# Mutations at a nanobody interface with a Streptomyces HMA domain-containing protein

The target is a Streptomyces protein containing a heavy-metal-associated (HMA) domain, and the sequence used may represent only one domain of it.

Target sequence: MSSSCCSPDGHCSTGTTATATAEPVTTAYAVSGMSCGHCKATLTKVIGELDGVTGVEVDVAAGRVTVTSAAEPDDALIAGVVDEAGYELTGRV

The site is mostly helical. It combines nonpolar target residues (V46, L50, L77, V81, A85) with polar and charged ones (H38, T42, K45, E49, D83, E84), and extends onto loops at G33, S35, G86 and Y87.

Starting nanobody (VHH) sequence: QLQLVESGGGLVQAGGSMRLSCAASRNIEDYAVGWHRQAPGKQRELVAKIFNDRTRYADSVKGRFTISRDNTKNTVYLQMNSLKVEDTAVYYCAAYDFSELALYWGQGTQVTVSS

Modelled complex:
């Protein structure tokens, strides 16, 4: 990483280094229907194949799926993929 | 391009049984496959869906219909028991491709349940 000519306080306040342009977005969803061990592998695969998704973490006990993506995810698209896989996305958490 | 061909429909008396088949033109292991139906004057509705070994059913058919899959024959089945007149519809096979986010449909098979 080059030396930061952007001082952390002043230069970053110009809005040219917004987190949404450089850092991945992490979004958590509540998903119902996760009652078996295969749920993690299934949801990881089908959500992970979506363009812009760089990571998927599934917590079966909590009923939560956390998506790491390059940009703000399309909630409706993820909900549709989750539904086609046999689960139900009930919203963000 | 995936092609789906439904078969097994026809006329059956109420209380009877019928099995529908959906033959795919290639391996469908990675697809979510389902049966939908459309009665005259109604919207098409999901009946049953299978992906991996996970199945889901519409409330109106739970306990009466069973969806299953034979990947060696690239075929999905819908076993329909205890048929009712209200099950009369055109039944469509559909397969969802997760990589393309696309839904493929068969041409449908008529199921008619007479009292």
């Amino acid at each position: 990483m080059s030396s930061s000519c952007c001082s952390p306080d002043g230069h970053c306040s110009t809005g040219t280094t917004a987190t949404a342009t450089a850092e991945p977005v992490t979004t958590a969803y509540a998903v119902s229907g996760m009652s078996c061990g295969h749920c993690k592998a299934t949801l990881t695969k089908v959500i992970g194949e979506l363009d812009g998704v760089t990571g998927v973490e599934v917590d079966v006990a909590a009923g939560r799926v956390t998506v790491t993506s390059a940009a703000e995810p399309d909630d409706a698209l993820i909900a549709g993929v989750v539904d086609e896989a046999g689960y139900e996305l009930t919203g963000r958490v | 391009q995936l092609q789906l061909v439904e078969s097994g429909g026809g006329l059956v008396q109420a209380g009877g049984s019928m099995r529908l088949s959906c033959a795919a033109s290639r391996n469908i292991e990675d697809y979510a496959v389902g049966w939908h139906r459309q009665a005259p004057g109604k919207q098409r509705e999901l009946v049953a869906k299978i992906f991996n070994d996970r199945t889901r059913y519409a409330d109106s058919v739970k306990g009466r219909f069973t969806i299953s899959r034979d990947n060696t024959k690239n075929t999905v089945y819908l076993q329909m028991n205890s048929l009712k007149v209200e099950d009369t519809a055109v039944y469509y096979c559909a397969a969802y491709d997760f990589s393309e986010l696309a839904l493929y449909w068969g041409q449908g098979t008529q199921v008619t349940v007479s009292s």

Numbering is sequential along each chain and follows no antibody scheme. All structures and changes in binding described here are computed estimates that have not been tested in the laboratory.

In the starting binder's CDR2 loop, K49 forms salt bridges with target D83 and E84, F51 lies against T42, V46 and A85, and N52 hydrogen bonds to T42. Binder R54 and R56 reach the target backbone around G86, with R56 also pairing with D83. From CDR3, Y96 rests on target E84, F98 covers V46, V81, E84 and A85, and L101 meets L50 and L77. Each step is compared with the working design, the best variant up to that point.

## Step 1: L103R

L103R is predicted to boost binding. Binder L103, in CDR3, has no stable contact with the target, whereas arginine forms a salt bridge with target E84. Binder K49 loses its own bridge to E84, so the result suggests that position 103 is a favorable place from which to meet this negative charge. L103R is carried forward.

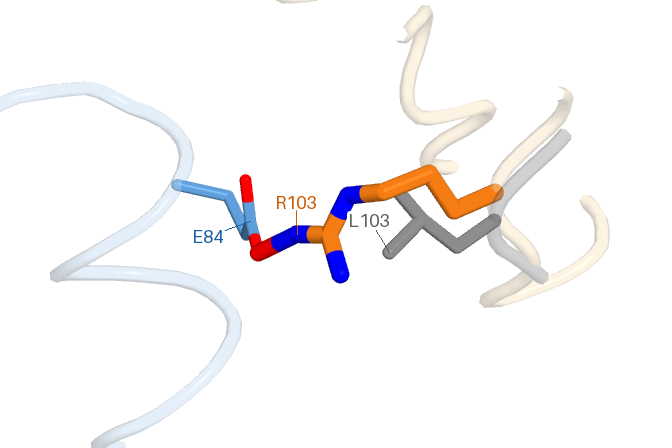
L103R beside target E84, with the old side chain in gray, the new one in orange and the target in blue. Here and below, any dashes link polar atoms that lie close in one sampled model; the description keeps to bonds found in a majority of the models.

## Step 2: T55I

Adding T55I also boosts predicted binding. Neither threonine nor isoleucine at this CDR2 position engages the target consistently, so the contacts do not explain the gain. The working design becomes T55I+L103R.

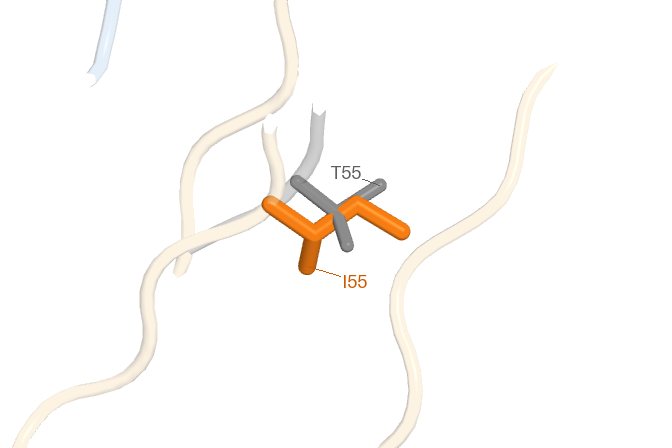
T55I, with no target residue near enough to be drawn.

## Step 3: A32Y+N52R

Together, A32Y+N52R are predicted to diminish binding sharply. In the working design, A32 of CDR1 grazes target E84 and N52 hydrogen bonds to target T42. The variant cannot be placed reliably on the target. Both replacements are much larger and may crowd the interface, but this step cannot separate their effects. Neither is kept.

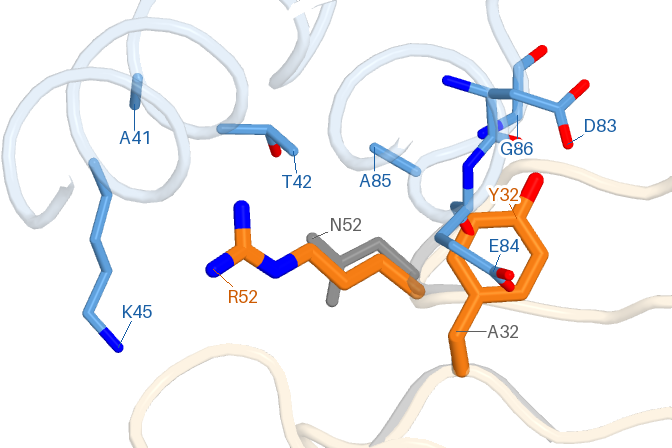
A32Y+N52R overlaid on the earlier design's pose, with target A41, T42, K45, D83, E84, A85 and G86.

## Step 4: R54L

R54L is expected to diminish binding. Binder R54 lies against target G33, G86 and Y87 and hydrogen bonds to the backbone of both glycines. Leucine still touches G86 and Y87, but its side chain cannot donate hydrogen bonds. These loops appear to favor a long polar residue that reaches their backbone carbonyls, and R54 stays.

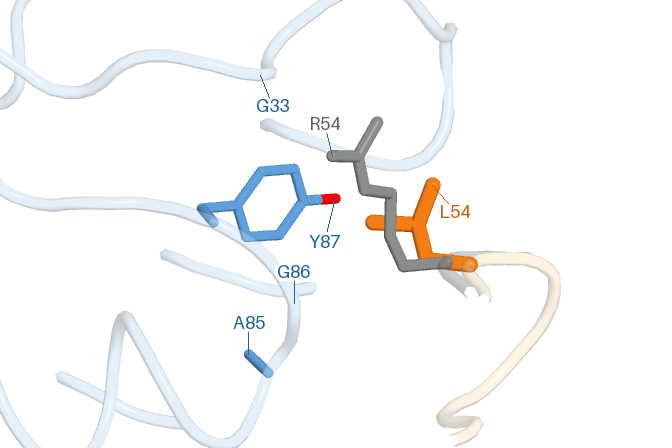
R54L with target G33, A85, G86 and Y87.

## Step 5: F51R

With F51R, predicted binding is greatly diminished. The binder's phenylalanine sits on target T42 and A85, whose methyl groups suit a nonpolar partner, and the arginine variant has no dependable bound arrangement. Burying a charge on this patch is a likely cause. The mutation is set aside.

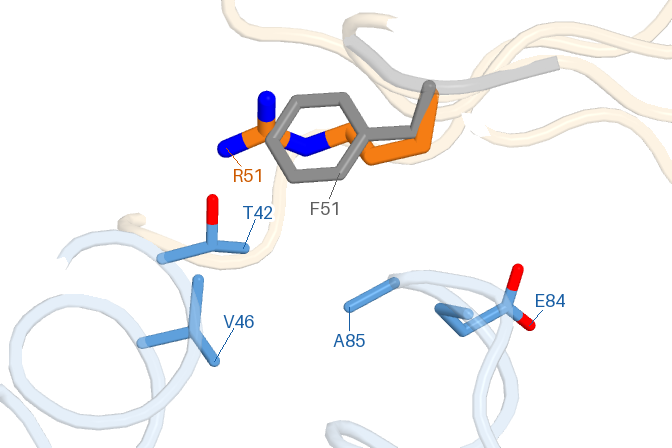
F51R superimposed on the earlier design's pose, with target T42, V46, E84 and A85.

## Step 6: R56W

R56W leaves predicted binding essentially unchanged. By this stage binder R56 only rests against target G86, without the polar contacts it has in the starting design. Tryptophan makes no lasting contact, which suggests that the remaining interaction contributes little. The working design retains R56.

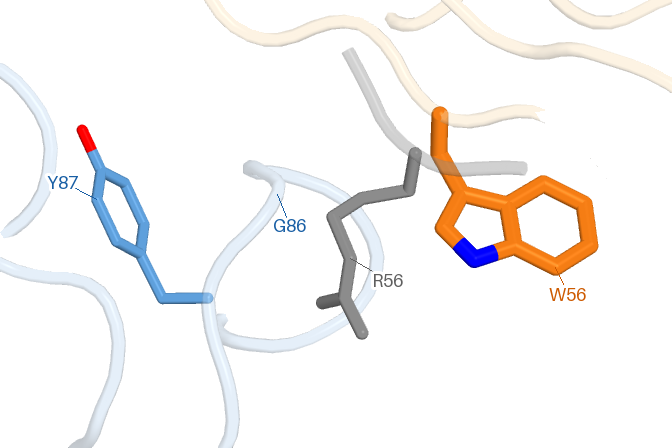
R56W near target G86 and Y87.

## Step 7: Y96L

Y96L is predicted to diminish binding severely. Binder Y96 lies against target E84, and with leucine there the modeled complex becomes uncertain. A broad, flat ring may cover the glutamate in a way that a shorter, branched side chain cannot. Tyrosine is retained.

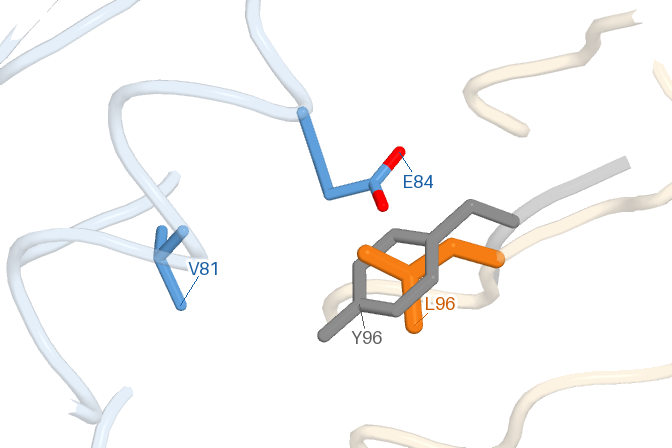
Y96L with target V81 and E84.

## Step 8: A32H

On its own, A32H strongly diminishes predicted binding. Binder A32 makes only glancing contact with target E84, yet histidine leaves no well-defined complex. The position probably has room only for a small side chain. That reading also fits A32Y+N52R, although the second mutation may contribute there. Alanine stays.

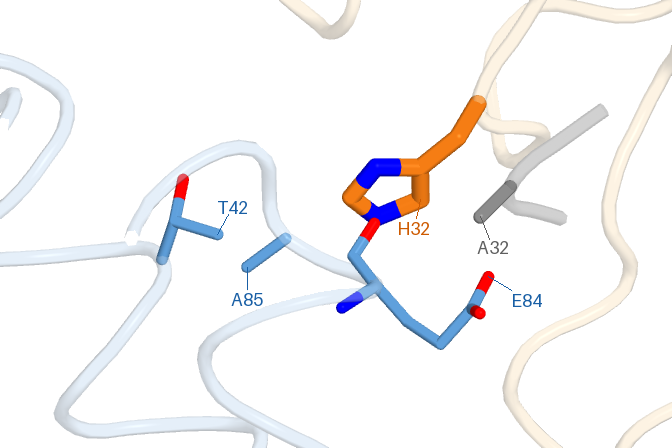
A32H with target T42, E84 and A85.

## Step 9: F51R+Y96L

The combination F51R+Y96L is expected to diminish binding greatly. It removes the binder rings that cover target T42 and A85 (F51) and E84 (Y96), and no reliable placement emerges. Each mutation is already strongly unfavorable alone, and there is no sign that one compensates for the other. The pair is discarded.

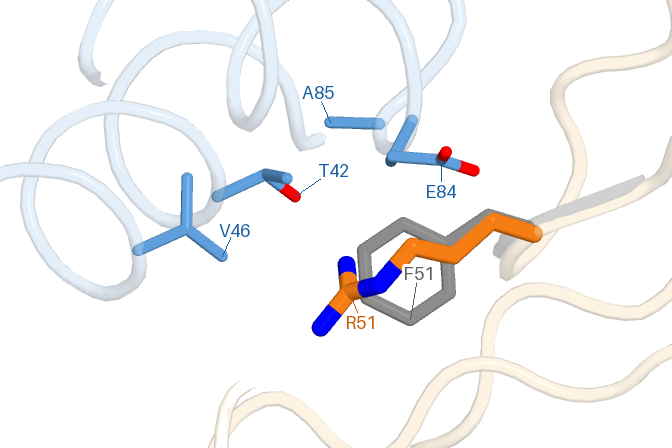
F51R from this variant, laid onto the earlier design's pose, with target T42, V46, E84 and A85.

## Step 10: N52D+F98N

For N52D+F98N, the prediction is sharply diminished binding. Binder N52 normally hydrogen bonds to target T42, while F98 spans target V46, V81, E84 and A85. The variant's contacts cannot be assigned with confidence. Aspartate removes a side-chain hydrogen-bond donor, and asparagine puts a small polar group on a largely nonpolar surface. Either change could matter, and neither is adopted.

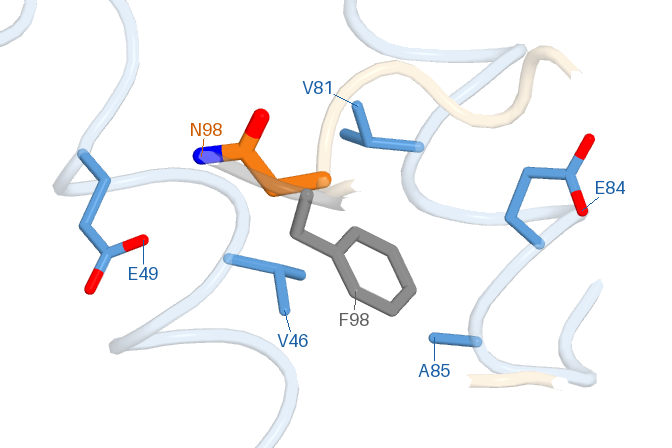
F98N from this variant, overlaid on the earlier design's pose, with target V46, E49, V81, E84 and A85.

## Step 11: F98V

F98V diminishes predicted binding by a wide margin. The binder's phenylalanine reaches from target V46 across to V81, E84 and A85, whereas the valine variant has no trustworthy bound model. Valine is also nonpolar, so hydrophobicity alone seems insufficient without the size and shape to cover this surface. F98 remains.

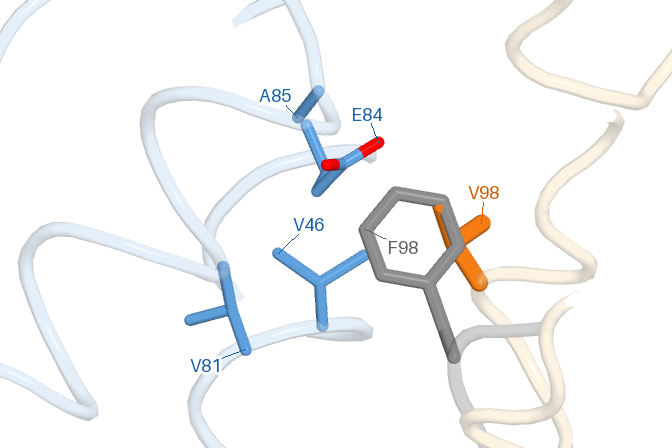
F98V with target V46, V81, E84 and A85.

## Step 12: F51V

F51V is likewise predicted to diminish binding greatly. With valine replacing the binder ring that rests on target T42 and A85, the nanobody's position is no longer well defined. Valine is short and branches next to the backbone, so it may fail to reach the patch. The working design is still T55I+L103R.

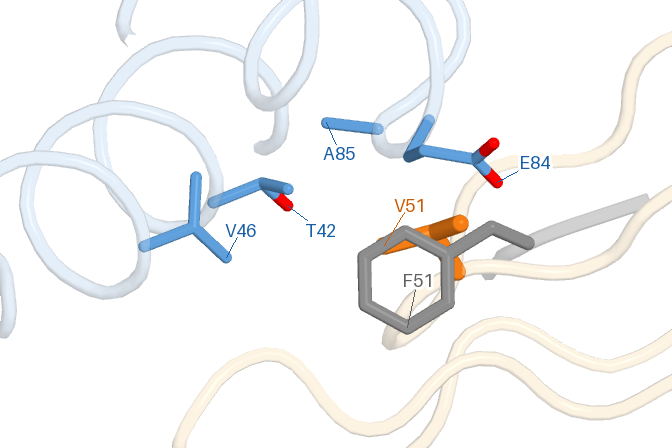
F51V with target T42, V46, E84 and A85.

## Step 13: F51L+D53G

F51L+D53G is predicted to boost binding. Binder L51 keeps the contacts that phenylalanine makes with target T42 and A85, so this packing does not require an aromatic ring. Binder D53 only brushes target C36 and H38, and glycine has no persistent contact. Elsewhere, D30 in the binder's CDR1 gains a salt bridge with target K45.

Leucine may fit the patch more comfortably, or glycine may let CDR2 adopt a more favorable shape. Neither mutation is examined alone, so the gain belongs to the pair. Both join T55I+L103R in the working design.

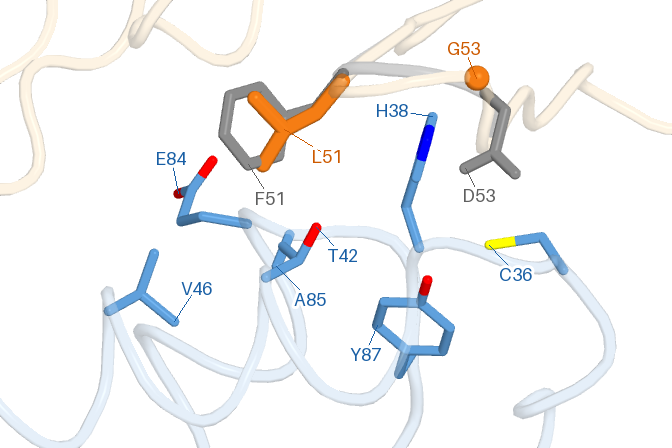
F51L+D53G with target C36, H38, T42, V46, E84, A85 and Y87.

## Step 14: L51R

Introducing L51R severely diminishes predicted binding. Binder L51 sits against target T42 and A85, and arginine again leaves the complex unresolved. The agreement with F51R supports the inference that this patch poorly accommodates a long, charged side chain. L51 is kept.

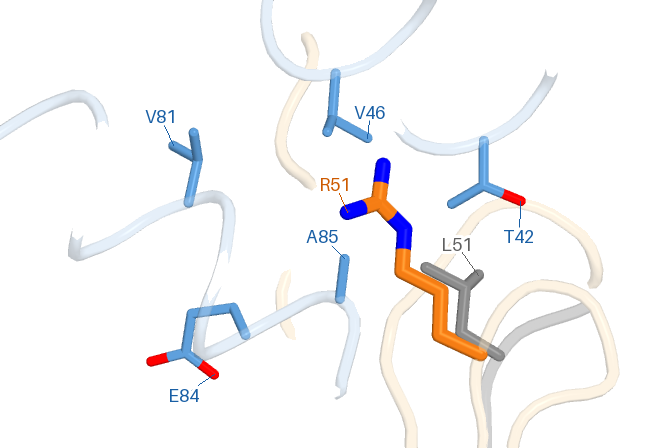
L51R superimposed on the earlier design's pose, with target T42, V46, V81, E84 and A85.

## Step 15: F98N

As a single mutation, F98N is expected to diminish binding sharply. Without the binder ring over target V46, V81, E84 and A85, no convincing bound arrangement remains. F98N could therefore be enough to explain step 10, although the background differs and the effect of N52D stays unknown. Phenylalanine is retained.

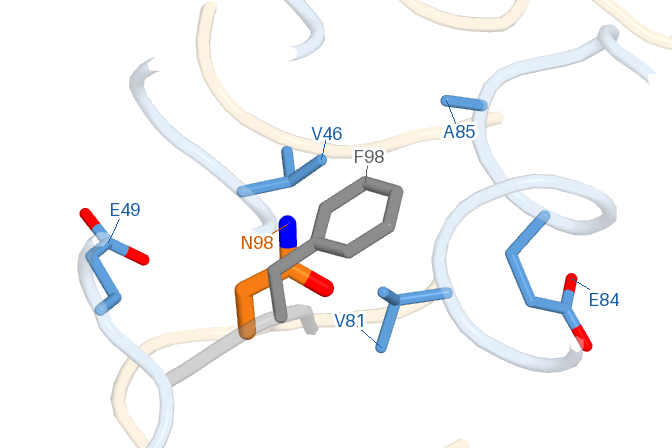
F98N laid onto the earlier design's pose, with target V46, E49, V81, E84 and A85.

## Step 16: N52S

N52S diminishes predicted binding. Binder N52 hydrogen bonds to target T42, while the shorter serine only skims H38 and T42. Binder R56 gains a hydrogen bond to the backbone of target G86, and L101 gains contact with target L77, but these apparently do not make up the loss. Asparagine seems to have the reach needed for T42, and it stays.

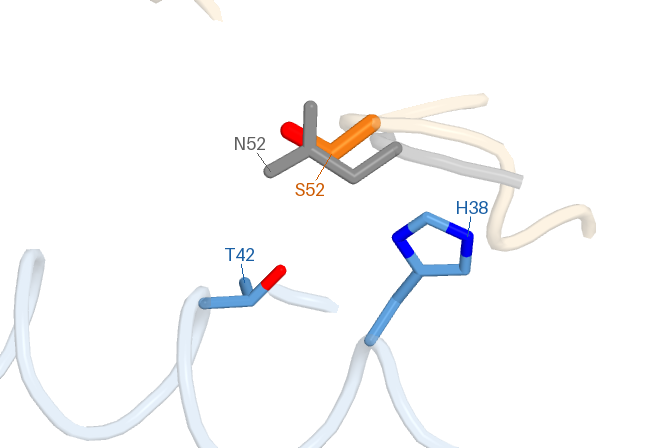
N52S with target H38 and T42.

## Step 17: L51T+R54M

With L51T+R54M, binding is predicted to diminish greatly. Binder T51 keeps contact with target A85 and hydrogen bonds to the E84 backbone, but loses leucine's packing against T42. Binder M54 still lies on target G86 and Y87, without arginine's hydrogen bonds to G33 and G86. Elsewhere, binder K49 regains its salt bridge with target E84, and R56 bonds to the G86 backbone.

The losses resemble those expected from F51V and seen with R54L, and plausibly outweigh the new polar contacts, although each mutation's share is unknown. Neither is carried forward.

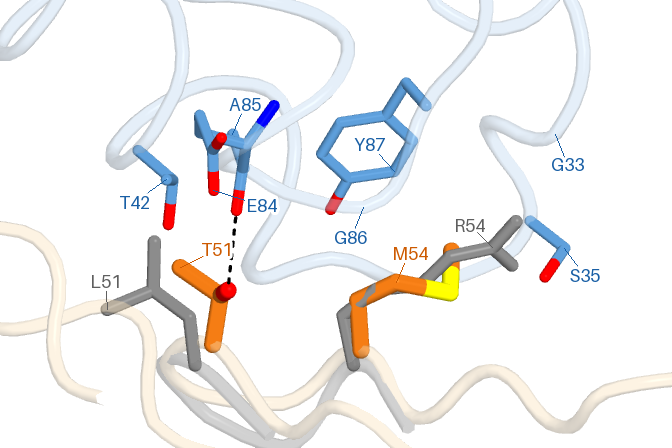
L51T+R54M with target G33, S35, T42, E84, A85, G86 and Y87.

## Final design: F51L+D53G+T55I+L103R

The best variant in the series is the working design from step 13. Its mutations together are predicted to boost binding greatly over the starting nanobody, and its interface is modeled with confidence.

Final sequence: QLQLVESGGGLVQAGGSMRLSCAASRNIEDYAVGWHRQAPGKQRELVAKILNGRIRYADSVKGRFTISRDNTKNTVYLQMNSLKVEDTAVYYCAAYDFSELARYWGQGTQVTVSS

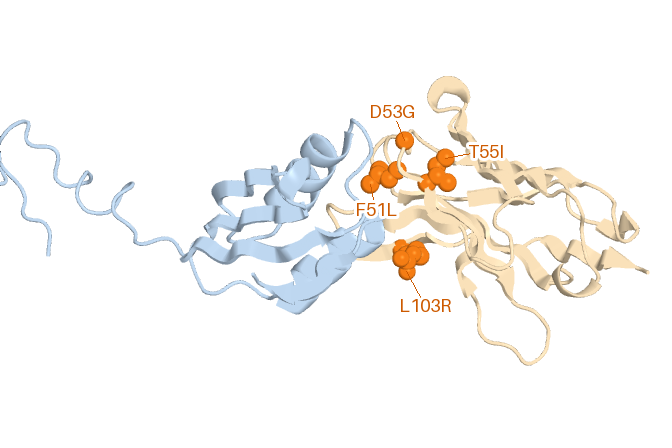
The whole final complex, with the target in pale blue, the binder in pale orange and the side chains that differ from the start as orange spheres.

## What the target favors in a binder

The predictions favor well-fitted nonpolar side chains over the target's helices. Binder F98 covers target V46, V81, E84 and A85, and Y96 lies along E84. Both positions do best with their aromatic rings among the residues examined. At binder position 51, leucine or phenylalanine covers target T42 and A85, with leucine preferred when accompanied by G53.

Around this core, the models favor polar residues with enough reach: binder N52 for target T42, R54 for the backbone of G33 and G86, and R103 for the charge of E84. Binder D30 and K49 also pair with target K45 and D83, respectively, although neither is varied. Isoleucine is favored at binder position 55 without an evident contact, and position 56 tolerates tryptophan.

The predictions argue against arginine or valine at binder position 51, smaller replacements for the rings at 96 and 98, and added bulk at 32. They also disfavor giving up the hydrogen bonds made by binder N52 and R54, even when new contacts appear elsewhere.